# A nanobody against a FeoA-like domain

The starting design is a nanobody modelled against the strands and a neighbouring helical patch of a ferrous iron transporter FeoA-like domain-containing protein from Eubacteriales. Every structure and binding outcome described here is computed, not measured.

Target sequence: MVLPLSHIPPASDARIIWIASEPARREKLARQGFIPDEAVHCVCRSLRRRLFLFRVRGRLILLPRKLAGEIFAEIQR

Starting nanobody: EVQLLESGGGLVQPGGSLRLSCAASGFTIRSNIMSWVRQAPGKGPEWVSGISAGDGPTYYADSVKGRFTISRDNSKNTLYLQMNSLRAEDTAVYYCARFVDTDEYYVLEYRGQGTLVTVSS

A model of the two together, with the target as the first chain:
């Protein structure tokens, strides 16, 4: 099942399929490891600021809802 | 220059308690999203807890919820992690960290050497 990162449950692993962000933003995300086929772990969600915490390539990145909604990934079991 | 100095780790039995401290300099803890992150041997970093800037809420990983409490003392510019009901799986080096704004997202930054917590019988 492919979902935006903003919809992936906490404590879940996923594999990135596609990034819909505009080119400049896509390049910035790619530098952090948000690229097709990369593994990502959804650590936690913050409801107050609509922030989402991910672990990718061993690093922790906090994305706002807009960016997390532009990255599509397949949930891994 | 930004510096984070963690302390309070040690050897403790299962079910025990420890309080970790992180003295910060070069920035104000109150004005930043702060976190505790831990790294067990041979594993990647695991986010443990976070506290919002200002008087905002605290957050916890499911694995520590109900056992750990993050707090700060703004007058001492110090972040704390109260750890209760410790388990063997809590064994790790604990790092104090802040999320740095990069214009579109936040990147976790930690610069301290961490403090080792060992939970063993």
């Amino acid at each position: 099942m492919v979902l935006p990162l903003s919809h992936i449950p906490p404590a879940s692993d996923a594999r990135i399929i596609w990034i819909a962000s505009e080119p400049a933003r896509r390049e910035k995300l790619a530098r952090q490891g948000f690229i097709p086929d990369e593994a990502v772990h959804c650590v936690c969600r913050s409801l107050r600021r609509r922030l989402f915490l991910f672990r990718v390539r061993g690093r922790l990145i906090l994305l706002p809802r807009k960016l997390a909604g532009e990255i599509f990934a397949e949930i891994q079991r | 220059e930004v510096q984070l100095l963690e302390s309070g780790g040690g050897l403790v039995q299962p079910g025990g308690s420890l309080r970790l401290s992180c003295a910060a300099s070069g920035f104000t803890i109150r004005s930043n999203i702060m976190s505790w992150v831990r790294q067990a041997p041979g594993k990647g970093p695991e986010w443990v807890s976070g506290i919002s800037a200002g008087d905002g809420p605290t957050y916890y990983a499911d694995s520590v919820k109900g056992r750990f409490t993050i707090s700060r003392d703004n007058s001492k510019n110090t972040l704390y992690l109260q750890m209760n009901s410790l388990r063997a799986e809590d064994t790790a080096v604990y790092y104090c960290a802040r999320f740095v704004d990069t214009d579109e997202y936040y990147v976790l930054e930690y610069r301290g050497q961490g403090t080792l917590v060992t939970v063993s019988s």

Residues are numbered sequentially along each chain, not by an antibody scheme. In the binder's third complementarity-determining loop, CDR3, Tyr106 and Leu108 form backbone hydrogen bonds with target Leu62 and Leu60. Binder Tyr105 lies against target Gln32, Ile61, Leu63 and Leu67, and binder Glu104 forms a salt bridge with target Arg25. Binder Phe99 covers target Leu53 and Leu62, while framework Trp47 meets target Val43, Cys44 and Leu53. In CDR2, Pro57 rests on target Arg48.

Each step is compared with the reference, the best design so far, initially this one.

## The strand edge and its flanks

Once asparagine in place of Ile33 and proline in place of Tyr106 are in the binder, predicted affinity is lower. Ile33 only grazes the target, whereas Tyr106 pairs with the backbone of target Leu62. Proline lacks an amide hydrogen and may disrupt that pairing. The variant has no reliable pose, so here, as in similar cases, the explanation is inferred from the old contacts.

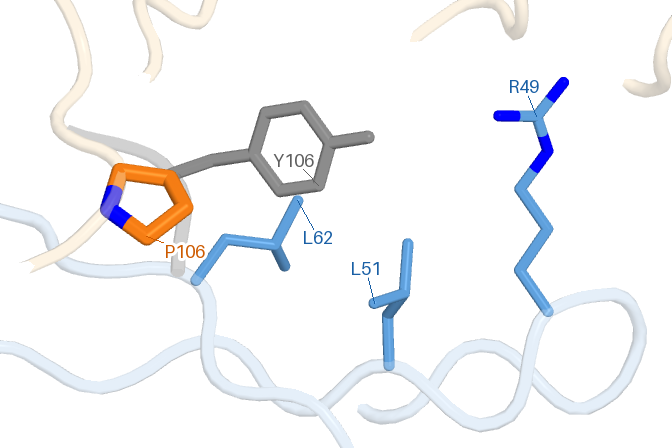
Proline (orange) in place of Tyr106 (gray), laid onto the reference pose beside target Arg49, Leu51 and Leu62 (blue). Dashes in these pictures mark polar contacts in a single prediction; only those that persist from model to model count as bonds in the text.

The predicted effect of serine in place of Gly56, arginine in place of Pro57 and glutamine in place of Tyr59 is detrimental. No dependable pose emerges. Since Pro57 lies on target Arg48, an arginine there may meet charge repulsion.

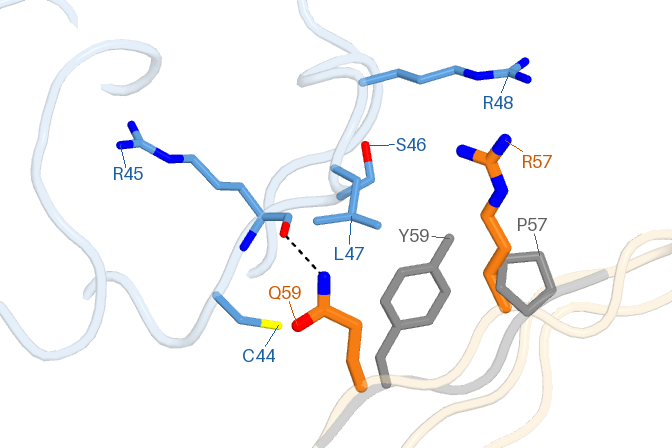
Glutamine in place of Tyr59 and arginine in place of Pro57, near target Ser46, Leu47 and Arg48.

As a result of glycine in place of each of Ala53, Glu104 and Tyr105, computed affinity decreases. The side chains that engage target Arg25 and the patch around Gln32 are gone, and added flexibility may contribute to the uncertain placement.

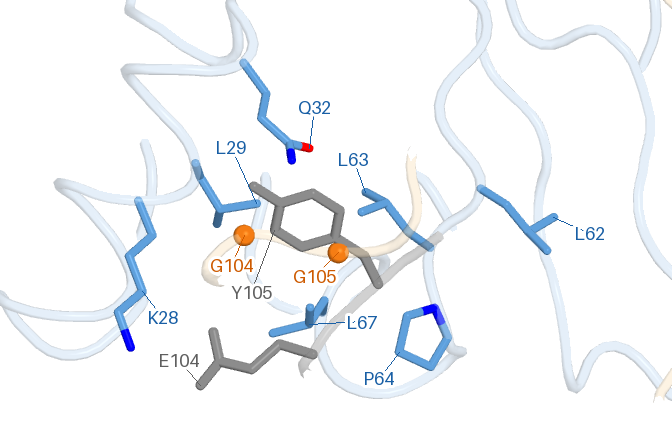
Glycines in place of Glu104 and Tyr105, near target Lys28, Gln32 and Leu67.

With glutamine in place of Tyr59 and tyrosine in place of Phe99, affinity is expected to be lower. The pose is unresolved, but a hydroxyl could be costly to bury against target Leu53 and Leu62. Removing the ring at binder position 59 may also matter.

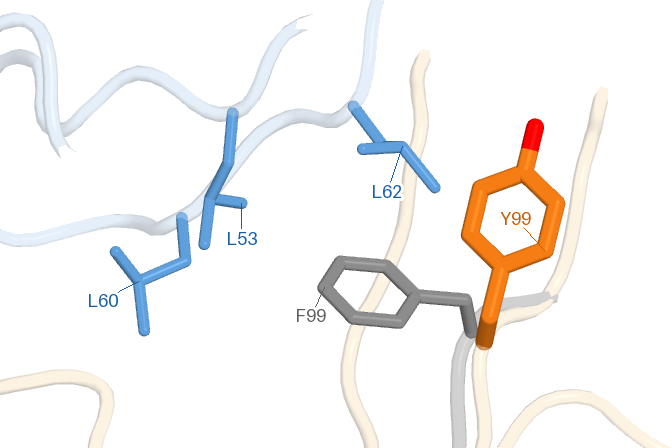
Tyrosine in place of Phe99, laid onto the reference pose beside target Leu53, Leu60 and Leu62.

The modelled effect of asparagine in place of both Ala53 and Tyr105 is unfavourable. Ala53 has no lasting contact, so suspicion falls on losing the ring that covers target Ile61, Leu63 and Leu67. The new contacts cannot be assigned.

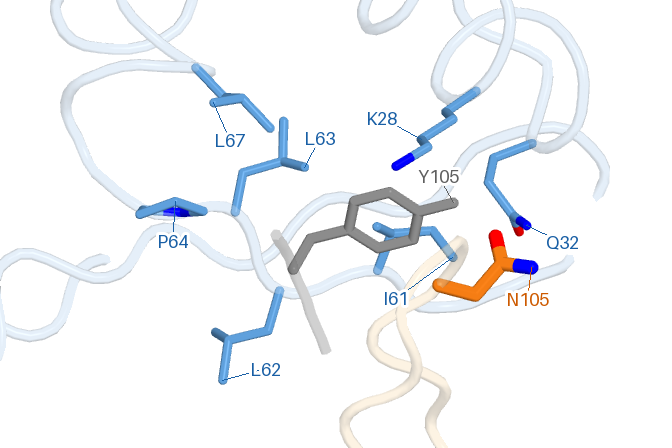
Asparagine in place of Tyr105, laid onto the reference pose beside target Gln32, Ile61, Leu63 and Leu67.

With glutamine in place of Gly56, tryptophan in place of Tyr105 and phenylalanine in place of Tyr106, predicted affinity falls. Both CDR3 positions stay aromatic, yet the binder finds no convincing placement. The old contacts do not explain why.

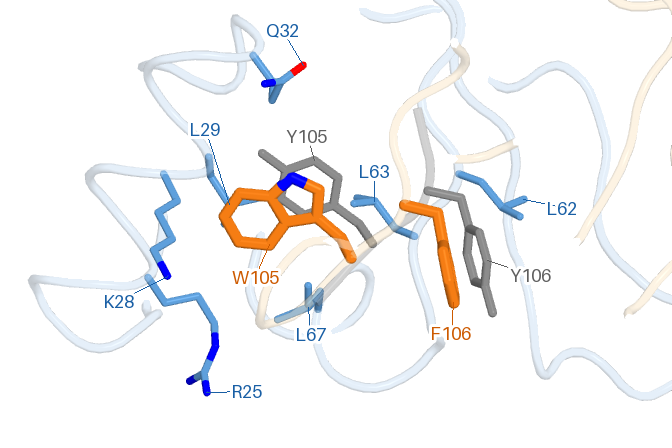
Tryptophan in place of Tyr105 and phenylalanine in place of Tyr106, near target Gln32, Leu62 and Leu63.

Once the binder carries aspartate in place of Tyr105, phenylalanine in place of Tyr106 and valine in place of Leu108, computed affinity is lower. The complex is poorly defined, perhaps because a carboxylate is ill suited to the largely nonpolar patch beneath Tyr105.

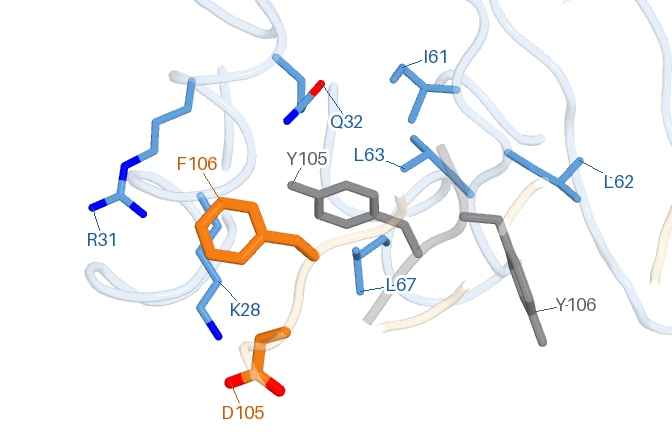
Aspartate in place of Tyr105 and phenylalanine in place of Tyr106, laid onto the reference pose near target Gln32, Ile61 and Leu62.

The expected effect of serine in place of Asp55, aspartate in place of Phe99 and valine in place of Tyr105 is detrimental. Rings that lie against target leucines give way to a charge and a short branch. Poorer hydrophobic packing is plausible, though no trustworthy pose confirms it.

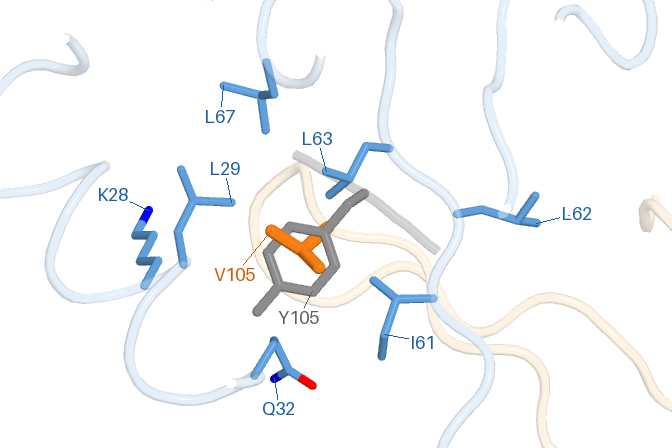
Valine in place of Tyr105, near target Gln32, Ile61, Leu63 and Leu67.

As a result of methionine in place of Phe99, aspartate in place of Glu104 and threonine in place of Tyr106, modelled affinity decreases. The geometry is uncertain, but the shorter acid may reach target Arg25 less easily, and target Leu62 loses its aromatic partners.

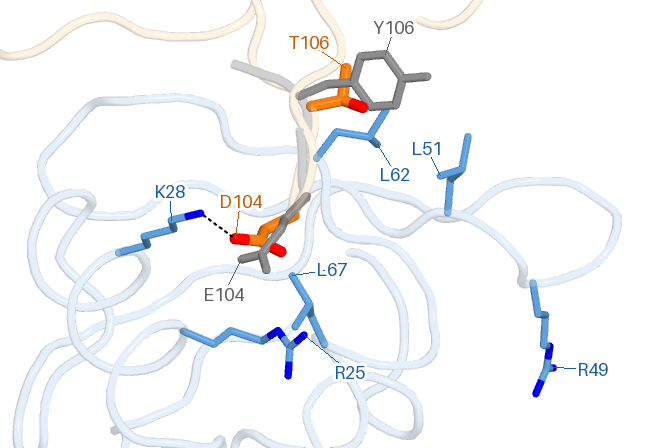
Threonine in place of Tyr106 and aspartate in place of Glu104, near target Arg25 and Leu62.

With tryptophan in place of both Glu104 and Tyr106, and isoleucine in place of Val107, predicted affinity is lower. The salt bridge to target Arg25 cannot form, and extra bulk may crowd target Ile61 and Leu62. No clear pose results, and the starting design remains the reference.

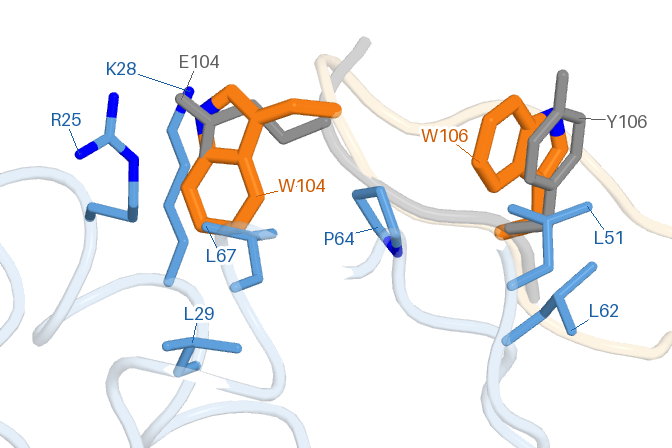
Tryptophans in place of Glu104 and Tyr106, near target Arg25, Lys28 and Leu62.

## The basic loop and the helical patch

The predicted effect of aspartate in place of Pro57 and tryptophan in place of Tyr59 is beneficial. Tyr59 only brushes target Ser46 and Arg48, whereas Trp59 settles against Ser46. Binder position 57 shifts its contact from target Arg48 to Leu47. A broader ring and an acid near this arginine-rich loop may both help, though the step does not separate them.

Elsewhere, binder Ile33 gains contact with target Leu62, binder Glu104 and Tyr105 reach target Lys28, and binder Val37 leaves target Leu60. This variant becomes the reference.

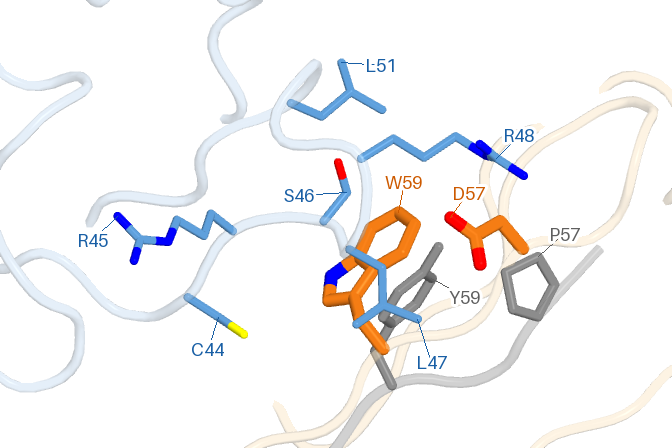
Tryptophan in place of Tyr59 and aspartate in place of Pro57, near target Ser46, Leu47 and Arg48.

As a result of arginine in place of Asp101, tryptophan in place of Tyr105 and glutamate in place of Leu108, computed affinity increases. Trp105 keeps the tyrosine's packing partners and its hydrogen bond to target Gln32, but loses one to the backbone of target Lys28. Glu108 lies against target Leu60 and restores a backbone hydrogen bond missing from the reference. Binder position 101 has no persistent contact before or after.

Binder Phe99 also reaches target Leu60, and binder Asp103 replaces Glu104 against target Lys28. The indole may fill its patch better, but it also appears in an earlier losing variant and cannot take sole credit. All three substitutions carry forward.

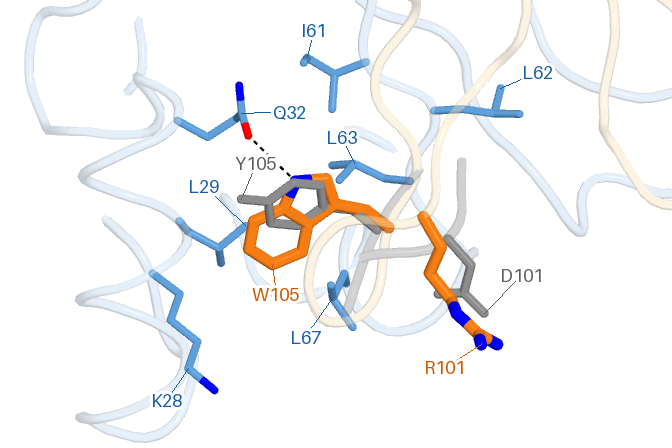
Tryptophan in place of Tyr105 and arginine in place of Asp101, with target Lys28, Leu29, Gln32 and Leu67.

Once aspartate in place of Ser52, isoleucine in place of Thr102 and glycine in place of Asp103 are in the sequence, predicted affinity is higher. Ser52 has no regular partner, but Asp52 forms a salt bridge with target Arg50. Binder Asp55 now also engages target Arg50 and Arg48, and binder Asp57 hydrogen-bonds to target Ser46.

This acidic cluster plausibly outweighs the lost bridge from binder Asp103 to target Lys28. Ile102, like the threonine, only skims target Gln32. The variant becomes the reference.

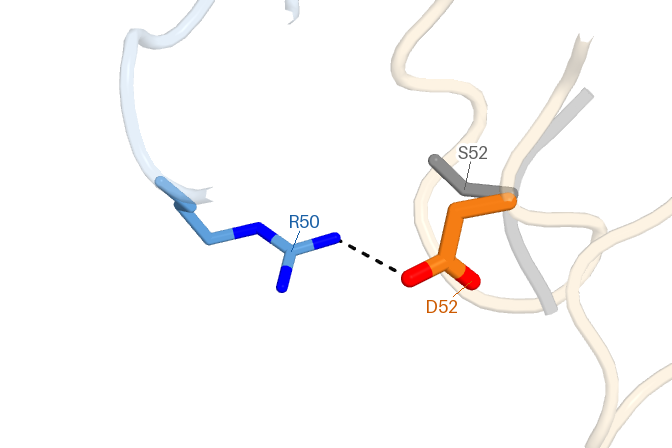
Aspartate in place of Ser52, with target Arg50.

## Aromatic contacts and charge pairs

The modelled effect of threonine in place of Trp59 and leucine in place of Trp105 is strongly detrimental. Trp59 spans target Cys44, Arg45, Ser46, Leu51 and Leu62, a surface that threonine scarcely reaches. Leu105 retains target Gln32, Ile61 and Leu63 but loses Lys28, Leu29 and Leu67. The bridge from binder Asp52 to target Arg50 also disappears, suggesting that the large rings help hold the polar contacts in position.

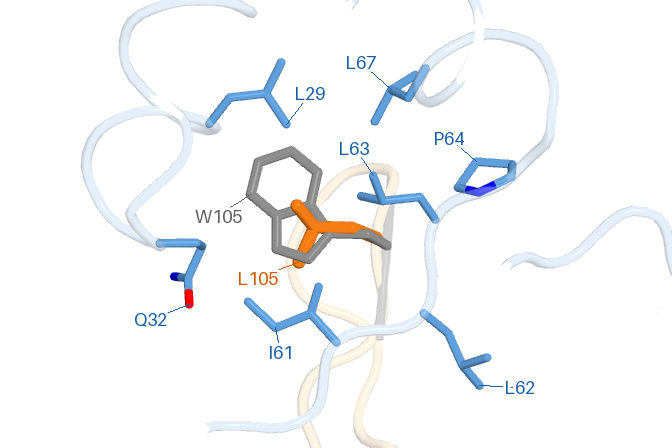
Leucine in place of Trp105, near target Leu29, Gln32, Ile61 and Leu63.

As a result of arginine in place of Asp57 and lysine in place of Glu104, predicted affinity decreases sharply. The acids pair with target Arg50 and Arg25, respectively. Reversing both charges probably turns attraction into repulsion, and no credible pose remains.

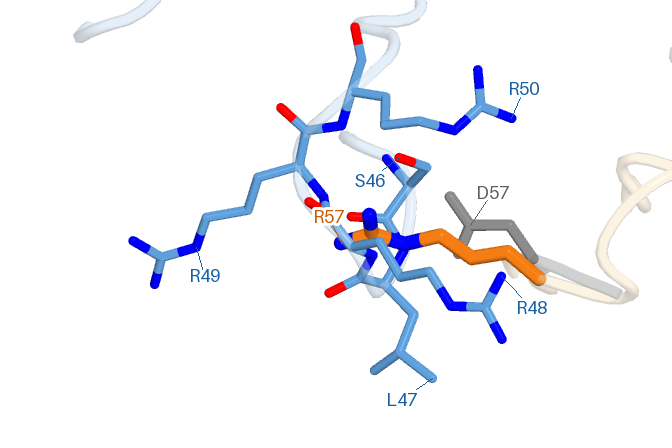
Arginine in place of Asp57, laid onto the reference pose beside target Ser46 through Arg50.

With aspartate in place of Trp59 and methionine in place of Phe99, expected affinity is much lower. Both rings cover the strand face around target Leu62. The variant cannot be placed reliably, and its new side chains presumably cover that surface poorly.

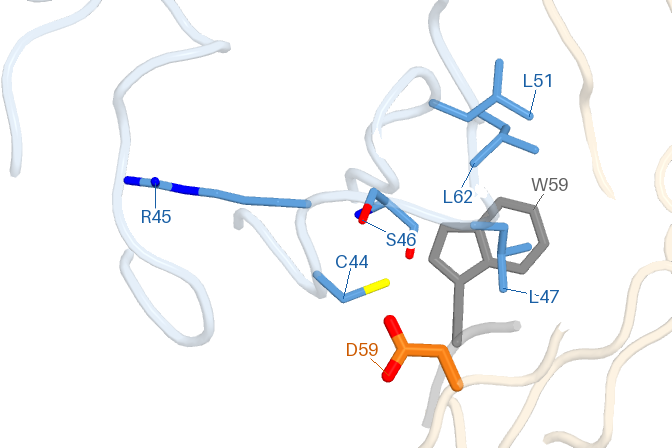
Aspartate in place of Trp59, near target Cys44, Arg45, Leu51 and Leu62.

The computed effect of isoleucine in place of Tyr106, tyrosine in place of Val107 and tryptophan in place of Glu108 is severely unfavourable. This segment pairs with the backbone of target Leu60 and Leu62. Altered branching and bulk may disturb that alignment, although the new arrangement is undetermined.

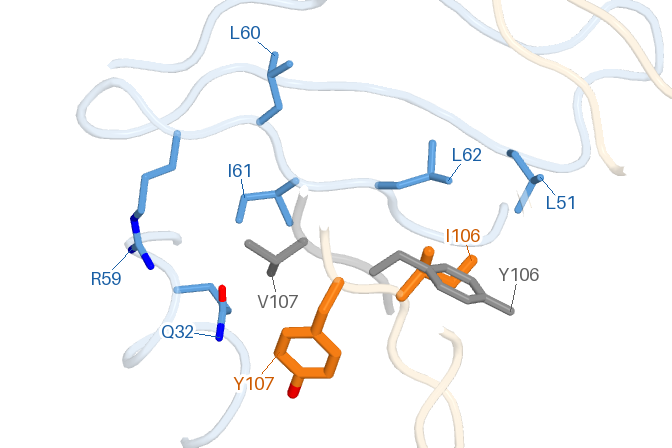
Isoleucine in place of Tyr106 and tyrosine in place of Val107, near target Leu60, Ile61 and Leu62.

With glutamine in place of Asp55 and tryptophan in place of Val107, predicted affinity drops steeply. Trp107 lies against target Gln32, Arg59 and Ile61, which valine hardly contacts. Gln55, however, keeps only a hydrogen bond to target Arg48, losing the salt bridges to Arg48 and Arg50, and binder Asp52 and Asp57 also lose polar contacts. The added packing apparently cannot compensate, and the reference stands.

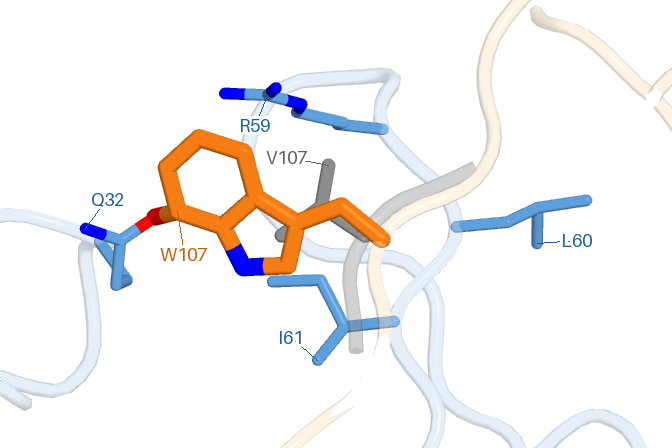
Tryptophan in place of Val107, near target Gln32, Arg59, Leu60 and Ile61.

## The interface as a whole

The best design, predicted to bind far better than the start, carries Asp52, Asp57, Trp59, Arg101, Ile102, Gly103, Trp105 and Glu108 as its substitutions.

Final nanobody: EVQLLESGGGLVQPGGSLRLSCAASGFTIRSNIMSWVRQAPGKGPEWVSGIDAGDGDTWYADSVKGRFTISRDNSKNTLYLQMNSLRAEDTAVYYCARFVRIGEWYVEEYRGQGTLVTVSS

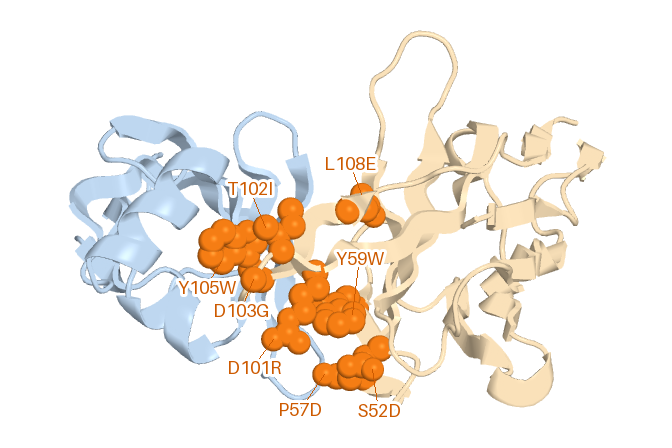
The final complex, with the target pale blue, the binder pale orange and the substituted side chains as orange spheres.

The predictions favor acids at binder positions 52, 55 and 57, facing the target loop that bears Arg48 and Arg50, and glutamate at binder position 104, facing target Arg25. They also favor broad aromatic surfaces on the binder: Trp47, Trp59 and Phe99 over the strands, and Trp105 against the helical patch. Binder Tyr106 and Glu108 supply backbone pairing with target Leu62 and Leu60.

Because the substitutions come in groups, these preferences remain inferences. The changes to avoid in the binder appear to be positive charge at 57 or 104, loss of the acid at 55, small side chains at 59 or 105, replacement of Phe99 or Tyr106, and added bulk at 107.